The surface this antibody covers is a patch of beta strands and neighbouring loops, where exposed hydrophobic side chains sit among charged ones. It belongs to a peptidase A2 domain-containing protein from an unclassified member of the Nitrososphaerota. Every structure here, and every gain or loss in binding, is a computational estimate and not a measurement.

The target, possibly one domain of the protein: MTNLQLTALNSRFYAPCTAHGEKIRNLHAMIDTGSNVTAVRSDICQDLSLLHAGTLPMGCVHGAHADMLVQRYFCTITLGKKDRRIIVYELGKLVEGGNAIDAILGLNMLEGCRMTLDWERMEGTLEV

The starting antibody Fv: VH: EVQLQQSGPELVKPGASVKVSCKASGYTYKNSDTYWVKQNHGESLEWIAYIVESPGRAFYNQKFQGKATVTLDKSSSTAFMHLNSLTSEDSAVYYCARYGDYRDFWGQGTLVTVSA VL: QAVVTQESALTTSPGETVTLTCRSSTGVVDDQHVYNWVQEKPDHLFSGLIGVDNKRAPGVPARFSGSLTGDKAVLTITGAQTEDEAIYFCALLYSTNWVFGGGTKLTVL

A model of the two together, with the target as the first chain:
Amino acid sequence: MTNLQLTALNSRFYAPCTAHGEKIRNLHAMIDTGSNVTAVRSDICQDLSLLHAGTLPMGCVHGAHADMLVQRYFCTITLGKKDRRIIVYELGKLVEGGNAIDAILGLNMLEGCRMTLDWERMEGTLEV
Amino acid sequence: EVQLQQSGPELVKPGASVKVSCKASGYTYKNSDTYWVKQNHGESLEWIAYIVESPGRAFYNQKFQGKATVTLDKSSSTAFMHLNSLTSEDSAVYYCARYGDYRDFWGQGTLVTVSA
Amino acid sequence: QAVVTQESALTTSPGETVTLTCRSSTGVVDDQHVYNWVQEKPDHLFSGLIGVDNKRAPGVPARFSGSLTGDKAVLTITGAQTEDEAIYFCALLYSTNWVFGGGTKLTVL
């Protein structure tokens, strides 16, 4: 098990991770236990030349009823010392606390990890 | 039209190694996953490993960790699977499949027979 | 350890609609999962049928369709033909691991 120290910003917790493709990108990745999916900013997906994994109507994501399609990609993400190859959804621009958010880590990335979050002290750890 | 051509059958002795090739033609997409699958005597299928063209990374079924090594030669569009320390349990038909353009393309299979 | 479960055998008649299912021991199969459908014809010829986003491979007849129904992946053959007699495998991706089902032997009488 690798213990990661999480970064806290505006009551949200961020994990250090990297995405692998034609390049390696360090991700400013927000942990979201309320999401079944992991998302990566669309320009990062393009820069890494990630393999397409299909599309979904926007209404299949978070209940929005729209005809817009969300692109999905296969992405290799390193969290701690473990690699996972998962489907990621493209993420539009999102800024939190003045910083661009590169990724949202959902339950498919958190499975098998032990997470401790302390909102009183604004501290967190993730055992991967 | 995408076609995967595998190398021919192998008859080898226990303890030997074999290297199976899988050449893709007509494949024009920038990236791919190439998968290797074992079929025991026409029964169940087991995935062995796959290799992602970019970043050139392989992932292995734990059962085949140390048994199989997969590589990709991008310039020839040829994937390889090396099986070491062969035993009679490794006798099977081995398939490559390449994921691209939202689906898989399969090779014709390579029979490996390990006989004393 | 994840297990993928398929019907072992199904029998249908030409012109009928038949539905093959693919279940995961880990729970619901939904759009978070990568799954594929592969056909094995009697001479050990494997052909991809349905890939990601339920796209048919080139040359696969329109009577083959993939979907997600309830908690499982489904392959539907609408108007089965005698040539559809084959073994049908589904495979699911769990993190970095692919797991195949046992295959469904479809007989068309």

Numbering is sequential along each chain. Antibody residues are labelled heavy or light, and all others are the target's. Initially, heavy CDR1 and CDR2 reach Arg85 and Asp83, heavy CDR3 lies against Leu51, His52 and Phe74, and the light chain extends to Ile87 and Tyr89. Each design is built on the template, meaning the best design so far.

The first design, with heavy Tyr102 to Asp and light Gln32 to Ser, is predicted to bind more avidly than the starting antibody. In heavy CDR3, a ring resting on His52 and Gly54 becomes a carboxylate that hydrogen-bonds to His52 and the Gly54 backbone. In light CDR1, the serine trades Tyr89 for Asn36, while light Asp31 loses Leu56 and Arg72. The new polar bonds may outweigh those losses. Both mutations enter the template.

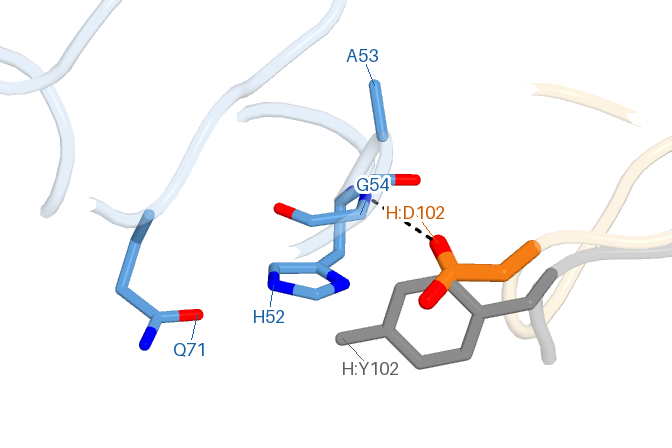
Heavy Tyr102 to Asp near His52 and Gly54, with the old side chain gray, the new one orange and target residues blue. Each close-up shows one of several predicted models, with close polar atoms joined by dashes; the text follows the consensus of the predictions, so the two can differ.

For heavy Asp33 to Gln with light Asp53 to Ser, the predicted result is a gain over the template. The glutamine, in heavy CDR1, replaces a salt bridge to Arg85 with a hydrogen bond and adds Phe74 to its Leu51 contact. The serine, in light CDR2, gives up packing on Gly54 and Leu56. Elsewhere, heavy Phe59 gains Thr76 and light Thr96 bonds to the Arg85 backbone, so the benefit may be indirect. Both mutations are kept.

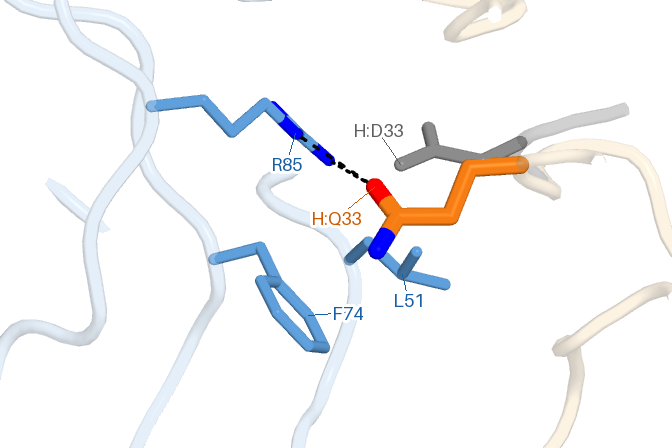
Heavy Asp33 to Gln beside Leu51, Phe74 and Arg85.

For heavy Tyr35 to Phe with heavy Gly100 to Asn, we'd expect weaker binding than the template's. The original residues only graze Phe74 and Leu51, respectively, and neither replacement makes a lasting contact. Heavy Asp102 also loses its His52 bond, perhaps because replacing a flexible glycine reshapes CDR3. The template stands.

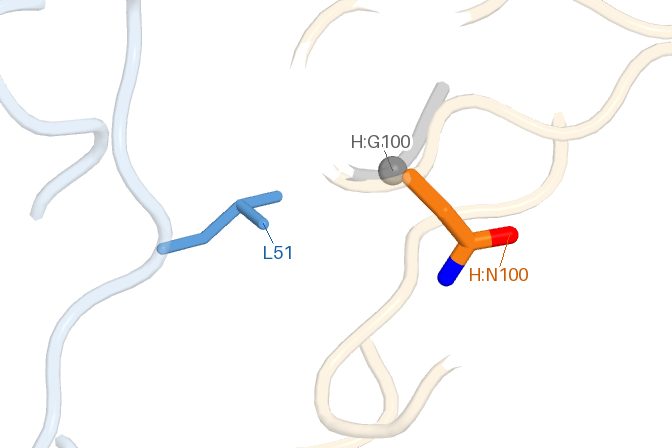
Heavy Gly100 to Asn near Leu51.

Mutating heavy Phe59 to Trp and light Val34 to Gln likely makes engagement fade sharply. The template's phenylalanine, in heavy CDR2, lies across Thr76, Asp83, Arg84 and Arg85, and the valine meets Ile87. The variant cannot be placed reliably, so crowding by the larger ring and a polar group against Ile87 are only possible explanations.

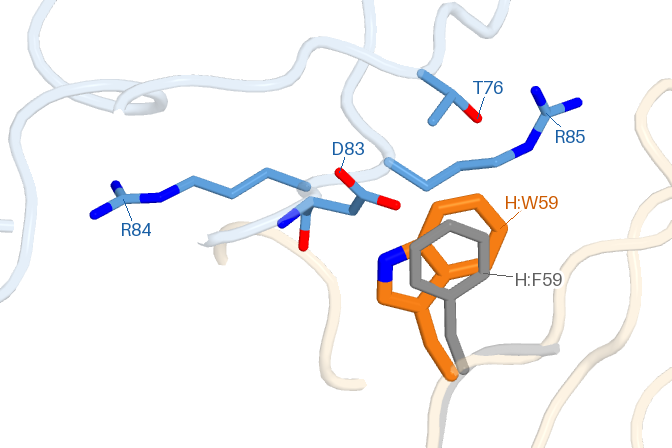
Heavy Phe59 to Trp, overlaid on the template's pose, with Thr76, Asp83, Arg84 and Arg85.

The bottom line on heavy Asp102 to Asn with light Ser53 to Ala is much poorer predicted binding. These small changes remove the charge from the His52 partner and the hydroxyl from a serine skimming Ala53, Gly54 and Arg72. No trustworthy pose emerges to show which matters.

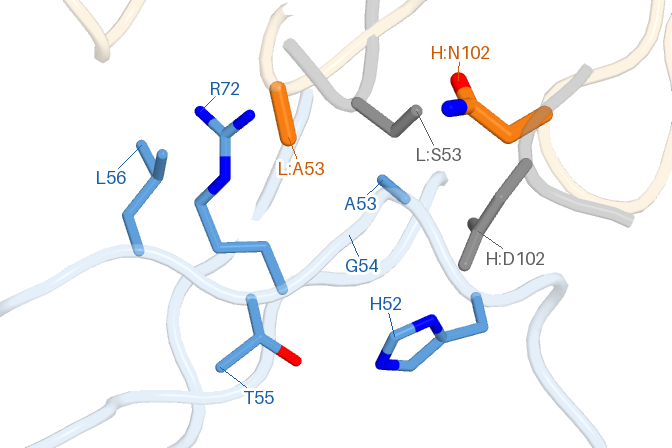
Light Ser53 to Ala and heavy Asp102 to Asn near His52, Gly54 and Arg72.

With heavy Gln33 to Asp and heavy Val52 to Ala, predicted binding improves. The restored aspartate drops Phe74, keeps Leu51 and recovers the Arg85 salt bridge, while the smaller alanine in CDR2 still packs against Arg85. Trimming the valine may give the charge pair room. Since both directions at heavy position 33 accompany gains, the partner mutations may matter as much. This becomes the template.

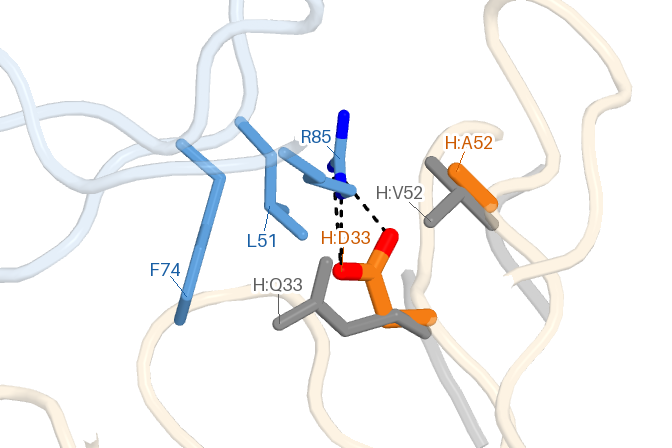
Heavy Gln33 to Asp and heavy Val52 to Ala beside Leu51, Phe74 and Arg85.

The mutant carrying heavy Pro55 to Leu and heavy Phe59 to Gln is predicted to bind far less avidly than the template. The leucine keeps His20 and Thr76 and adds Asp83, but the glutamine merely brushes Asp83 where the ring covered a broad patch. The antibody shifts toward Glu22, losing packing on Leu51 and Arg85. CDR2 may need the flat ring, the rigid proline or both.

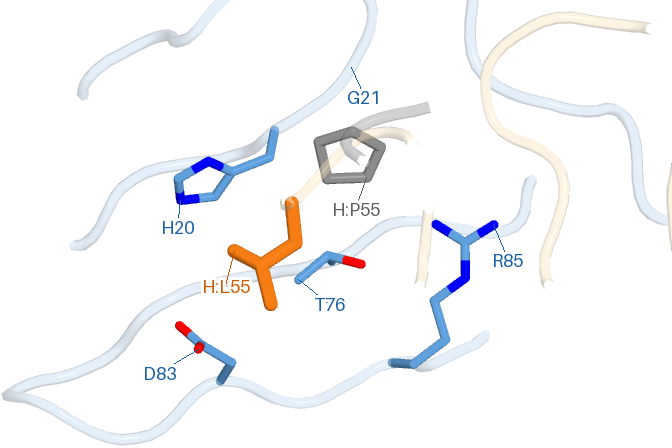
Heavy Pro55 to Leu among His20, Thr76 and Asp83.

For heavy Asp33 to Trp with light Val34 to Tyr, the computed result is a large loss. The tryptophan spans Leu51, Phe74 and Arg85 but cannot form a salt bridge, and the tyrosine meets Phe74 instead of Ile87. Heavy Asn31 loses Leu51 and heavy Ala52 loses Arg85, suggesting that the added bulk displaces its neighbours.

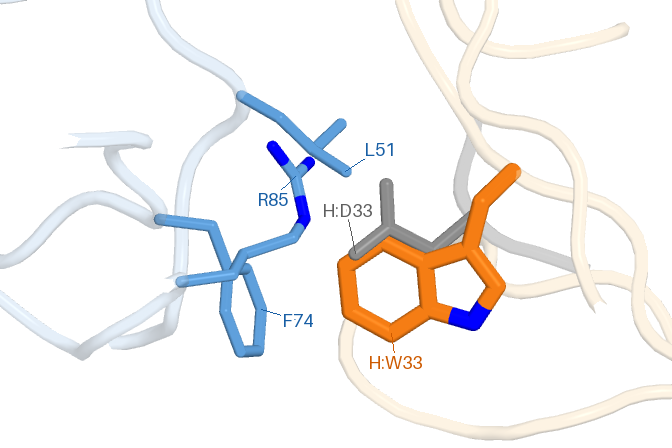
Heavy Asp33 to Trp with Leu51, Phe74 and Arg85.

For heavy Asn31 to Asp with heavy Phe59 to Tyr, we'd expect much weaker binding. The asparagine packs on Leu51 and bonds to the Ser49 backbone, whereas aspartate, with no side-chain hydrogen to donate, hardly reaches either. The tyrosine hydrogen-bonds to Asp83 but leaves Thr76, Arg84 and Arg85. That new bond apparently cannot repay the lost contacts.

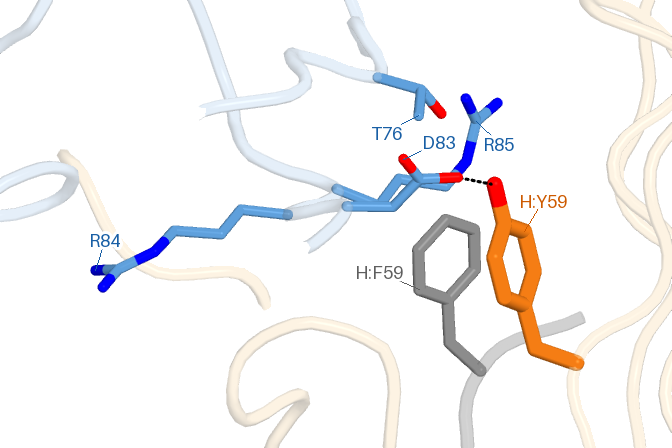
Heavy Phe59 to Tyr beside Thr76, Asp83, Arg84 and Arg85.

Changing light Leu93 to Trp and light Ser95 to Trp likely weakens engagement greatly. In light CDR3, the leucine just reaches Phe74 and Ile87, and the serine bonds to the Asn108 backbone. Two indole rings may be too large here, though the variant yields no dependable pose to check.

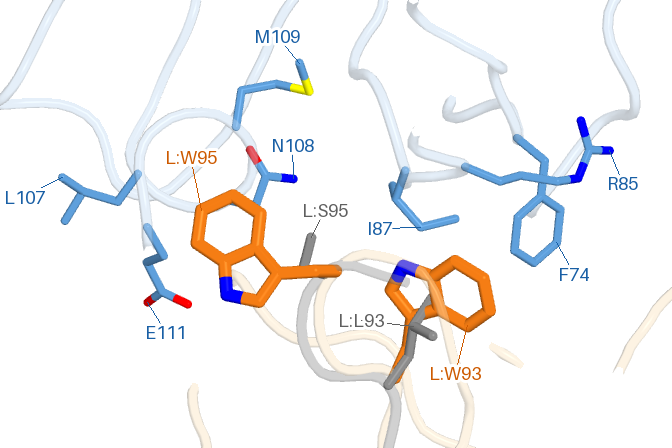
Light Leu93 to Trp and light Ser95 to Trp, overlaid on the template's pose, near Phe74, Ile87 and Asn108.

The verdict on heavy Asp102 to Tyr with light Thr96 to His is far poorer predicted binding. The returning tyrosine loses the His52 bond and finds no stable partner, and the histidine only skims Arg84 and Arg85 where threonine bonded to the Arg85 backbone. The antibody shifts, also breaking backbone bonds to His52 and Asn108. These short polar residues may help hold it in register.

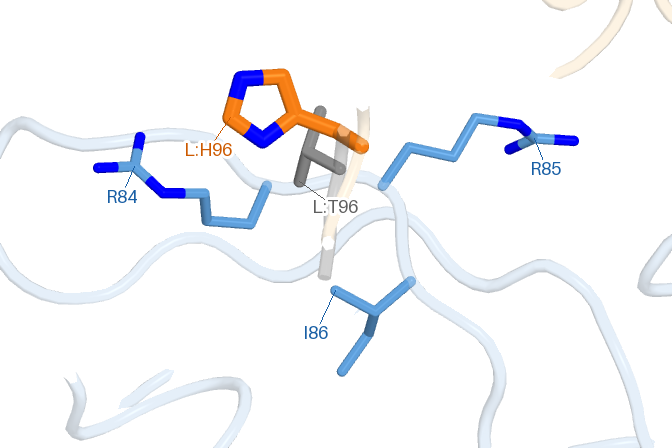
Light Thr96 to His alongside Arg84, Arg85 and Ile86.

With heavy Tyr99 to Leu and light Val52 to Phe, predicted binding weakens. The leucine retains Phe74 but loses the tyrosine's Leu51 packing and His52 backbone bond. The phenylalanine keeps the valine's contacts and adds Gly54. Heavy Asn31 and heavy Asp33 also leave Leu51, and heavy Asp102 leaves His52, which new bonds to Glu22 and Asn36 seemingly cannot offset.

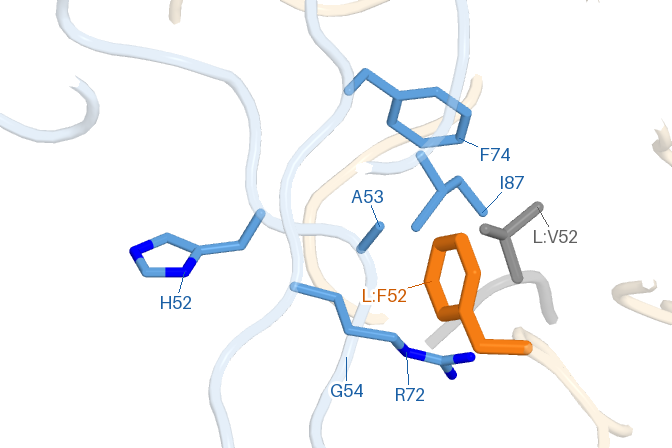
Light Val52 to Phe near Ala53, Gly54, Arg72 and Phe74.

The mutant with heavy Tyr50 to Gln and light Leu93 to Ile is predicted to bind far less avidly. The tyrosine, in CDR2, packs against Arg85 and bonds to its backbone. The variant docks differently, with the glutamine at Leu51 and His52 and the isoleucine on Phe74, so the ring may help set the antibody's orientation.

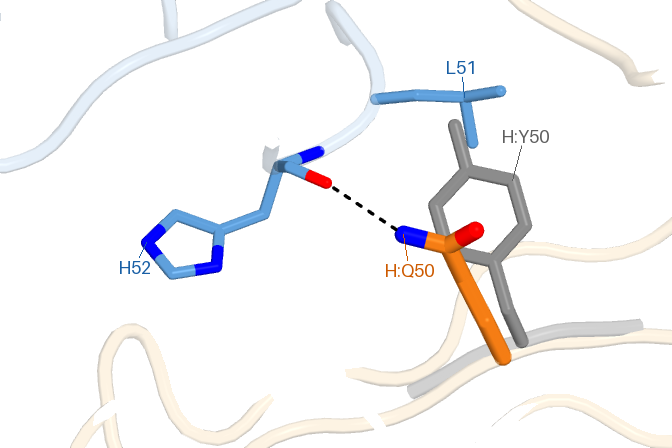
Heavy Tyr50 to Gln near Leu51 and His52, with the template overlaid on the new pose.

For heavy Tyr35 to Arg with heavy Tyr99 to Arg, the predicted result is a steep loss. Both rings lie near Phe74, and heavy Tyr99 also holds Leu51 and His52. No credible pose is found, but two positive charges would plausibly suit this hydrophobic patch poorly.

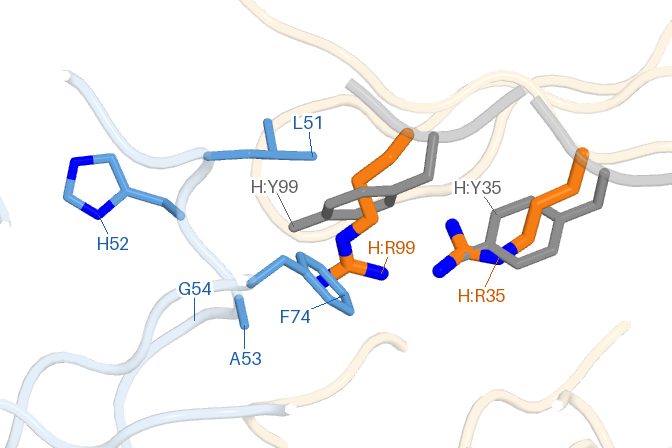
Heavy Tyr35 to Arg and heavy Tyr99 to Arg near Leu51, His52 and Phe74.

For heavy Tyr50 to Arg with light Ser53 to Tyr, we'd expect far weaker binding. The arginine would bring a like charge toward Arg85, and the new tyrosine would add bulk where serine grazes Ala53 and Gly54. Either could be harmful, but the placement is too uncertain to tell.

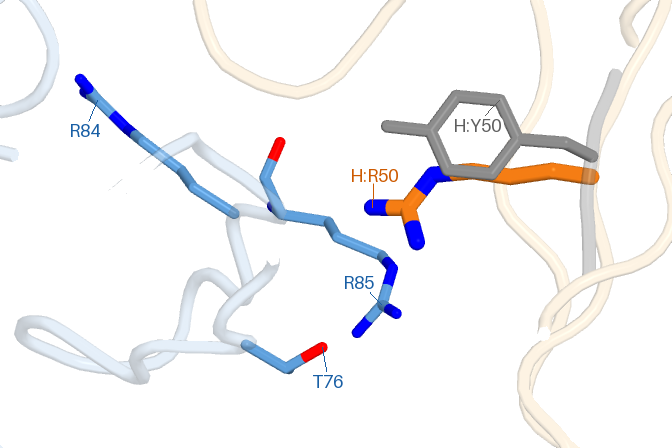
Heavy Tyr50 to Arg, overlaid on the template's pose, near Thr76, Arg84 and Arg85.

Mutating heavy Tyr50 to Ala and light Ser53 to Thr likely makes engagement fall off markedly. The alanine loses both Arg85 interactions, while the threonine picks up Gly54. Heavy Asn31 and heavy Asp33 slip off Leu51, and heavy Arg57 loses its His20 bond. Every replacement of heavy Tyr50 accompanies a large predicted loss, which implicates the tyrosine, although none is tested alone.

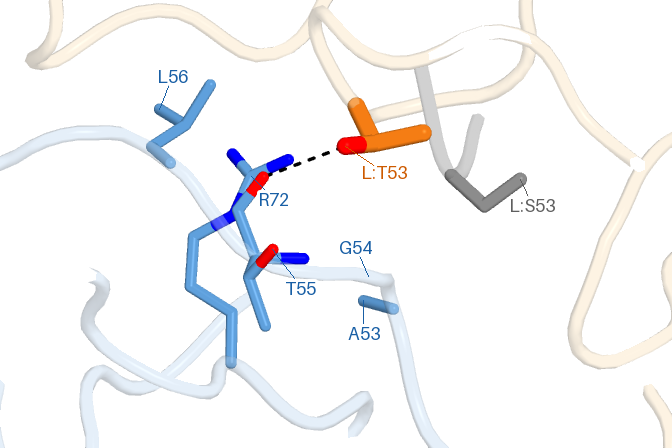
Light Ser53 to Thr beside Ala53, Gly54 and Arg72.

The best design is therefore the sixth, predicted to bind far better than the start and with a confidently modelled interface. It carries heavy Val52 to Ala, heavy Tyr102 to Asp, light Gln32 to Ser and light Asp53 to Ser.

Its sequence: VH: EVQLQQSGPELVKPGASVKVSCKASGYTYKNSDTYWVKQNHGESLEWIAYIAESPGRAFYNQKFQGKATVTLDKSSSTAFMHLNSLTSEDSAVYYCARYGDDRDFWGQGTLVTVSA VL: QAVVTQESALTTSPGETVTLTCRSSTGVVDDSHVYNWVQEKPDHLFSGLIGVSNKRAPGVPARFSGSLTGDKAVLTITGAQTEDEAIYFCALLYSTNWVFGGGTKLTVL

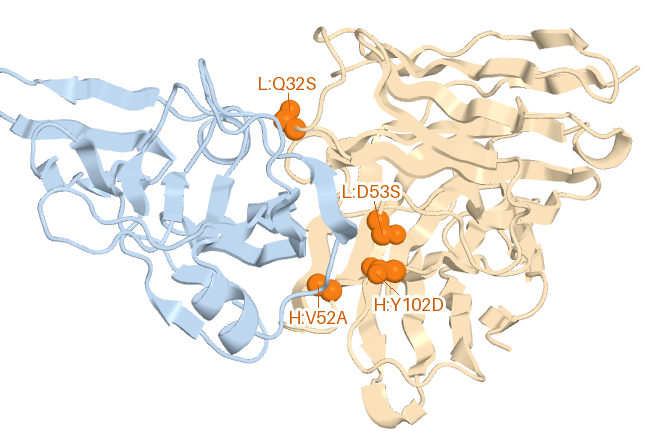
The final complex, with the target pale blue, the antibody pale orange and side chains that differ from the start as orange spheres.

Because the mutations come in pairs, single-position preferences are inferences. The predictions favor surrounding Arg85 with a carboxylate at heavy 33, a small side chain at heavy 52, tyrosine at heavy 50 and phenylalanine at heavy 59, while heavy Arg57 pairs with Asp83. They favor heavy Asn31 and heavy Tyr99 over Leu51, the tyrosine also covering Phe74, and aspartate at heavy 102 for His52. On the light chain they favor compact residues: valines against Ile87 and Phe74, serine at 53, and light Ser95 and light Thr96 bonding to the target's backbone. They disfavor extra bulk at these close contacts, new positive charge near Arg85 or Phe74, and peripheral bonds gained at the expense of packing on Leu51 and Arg85.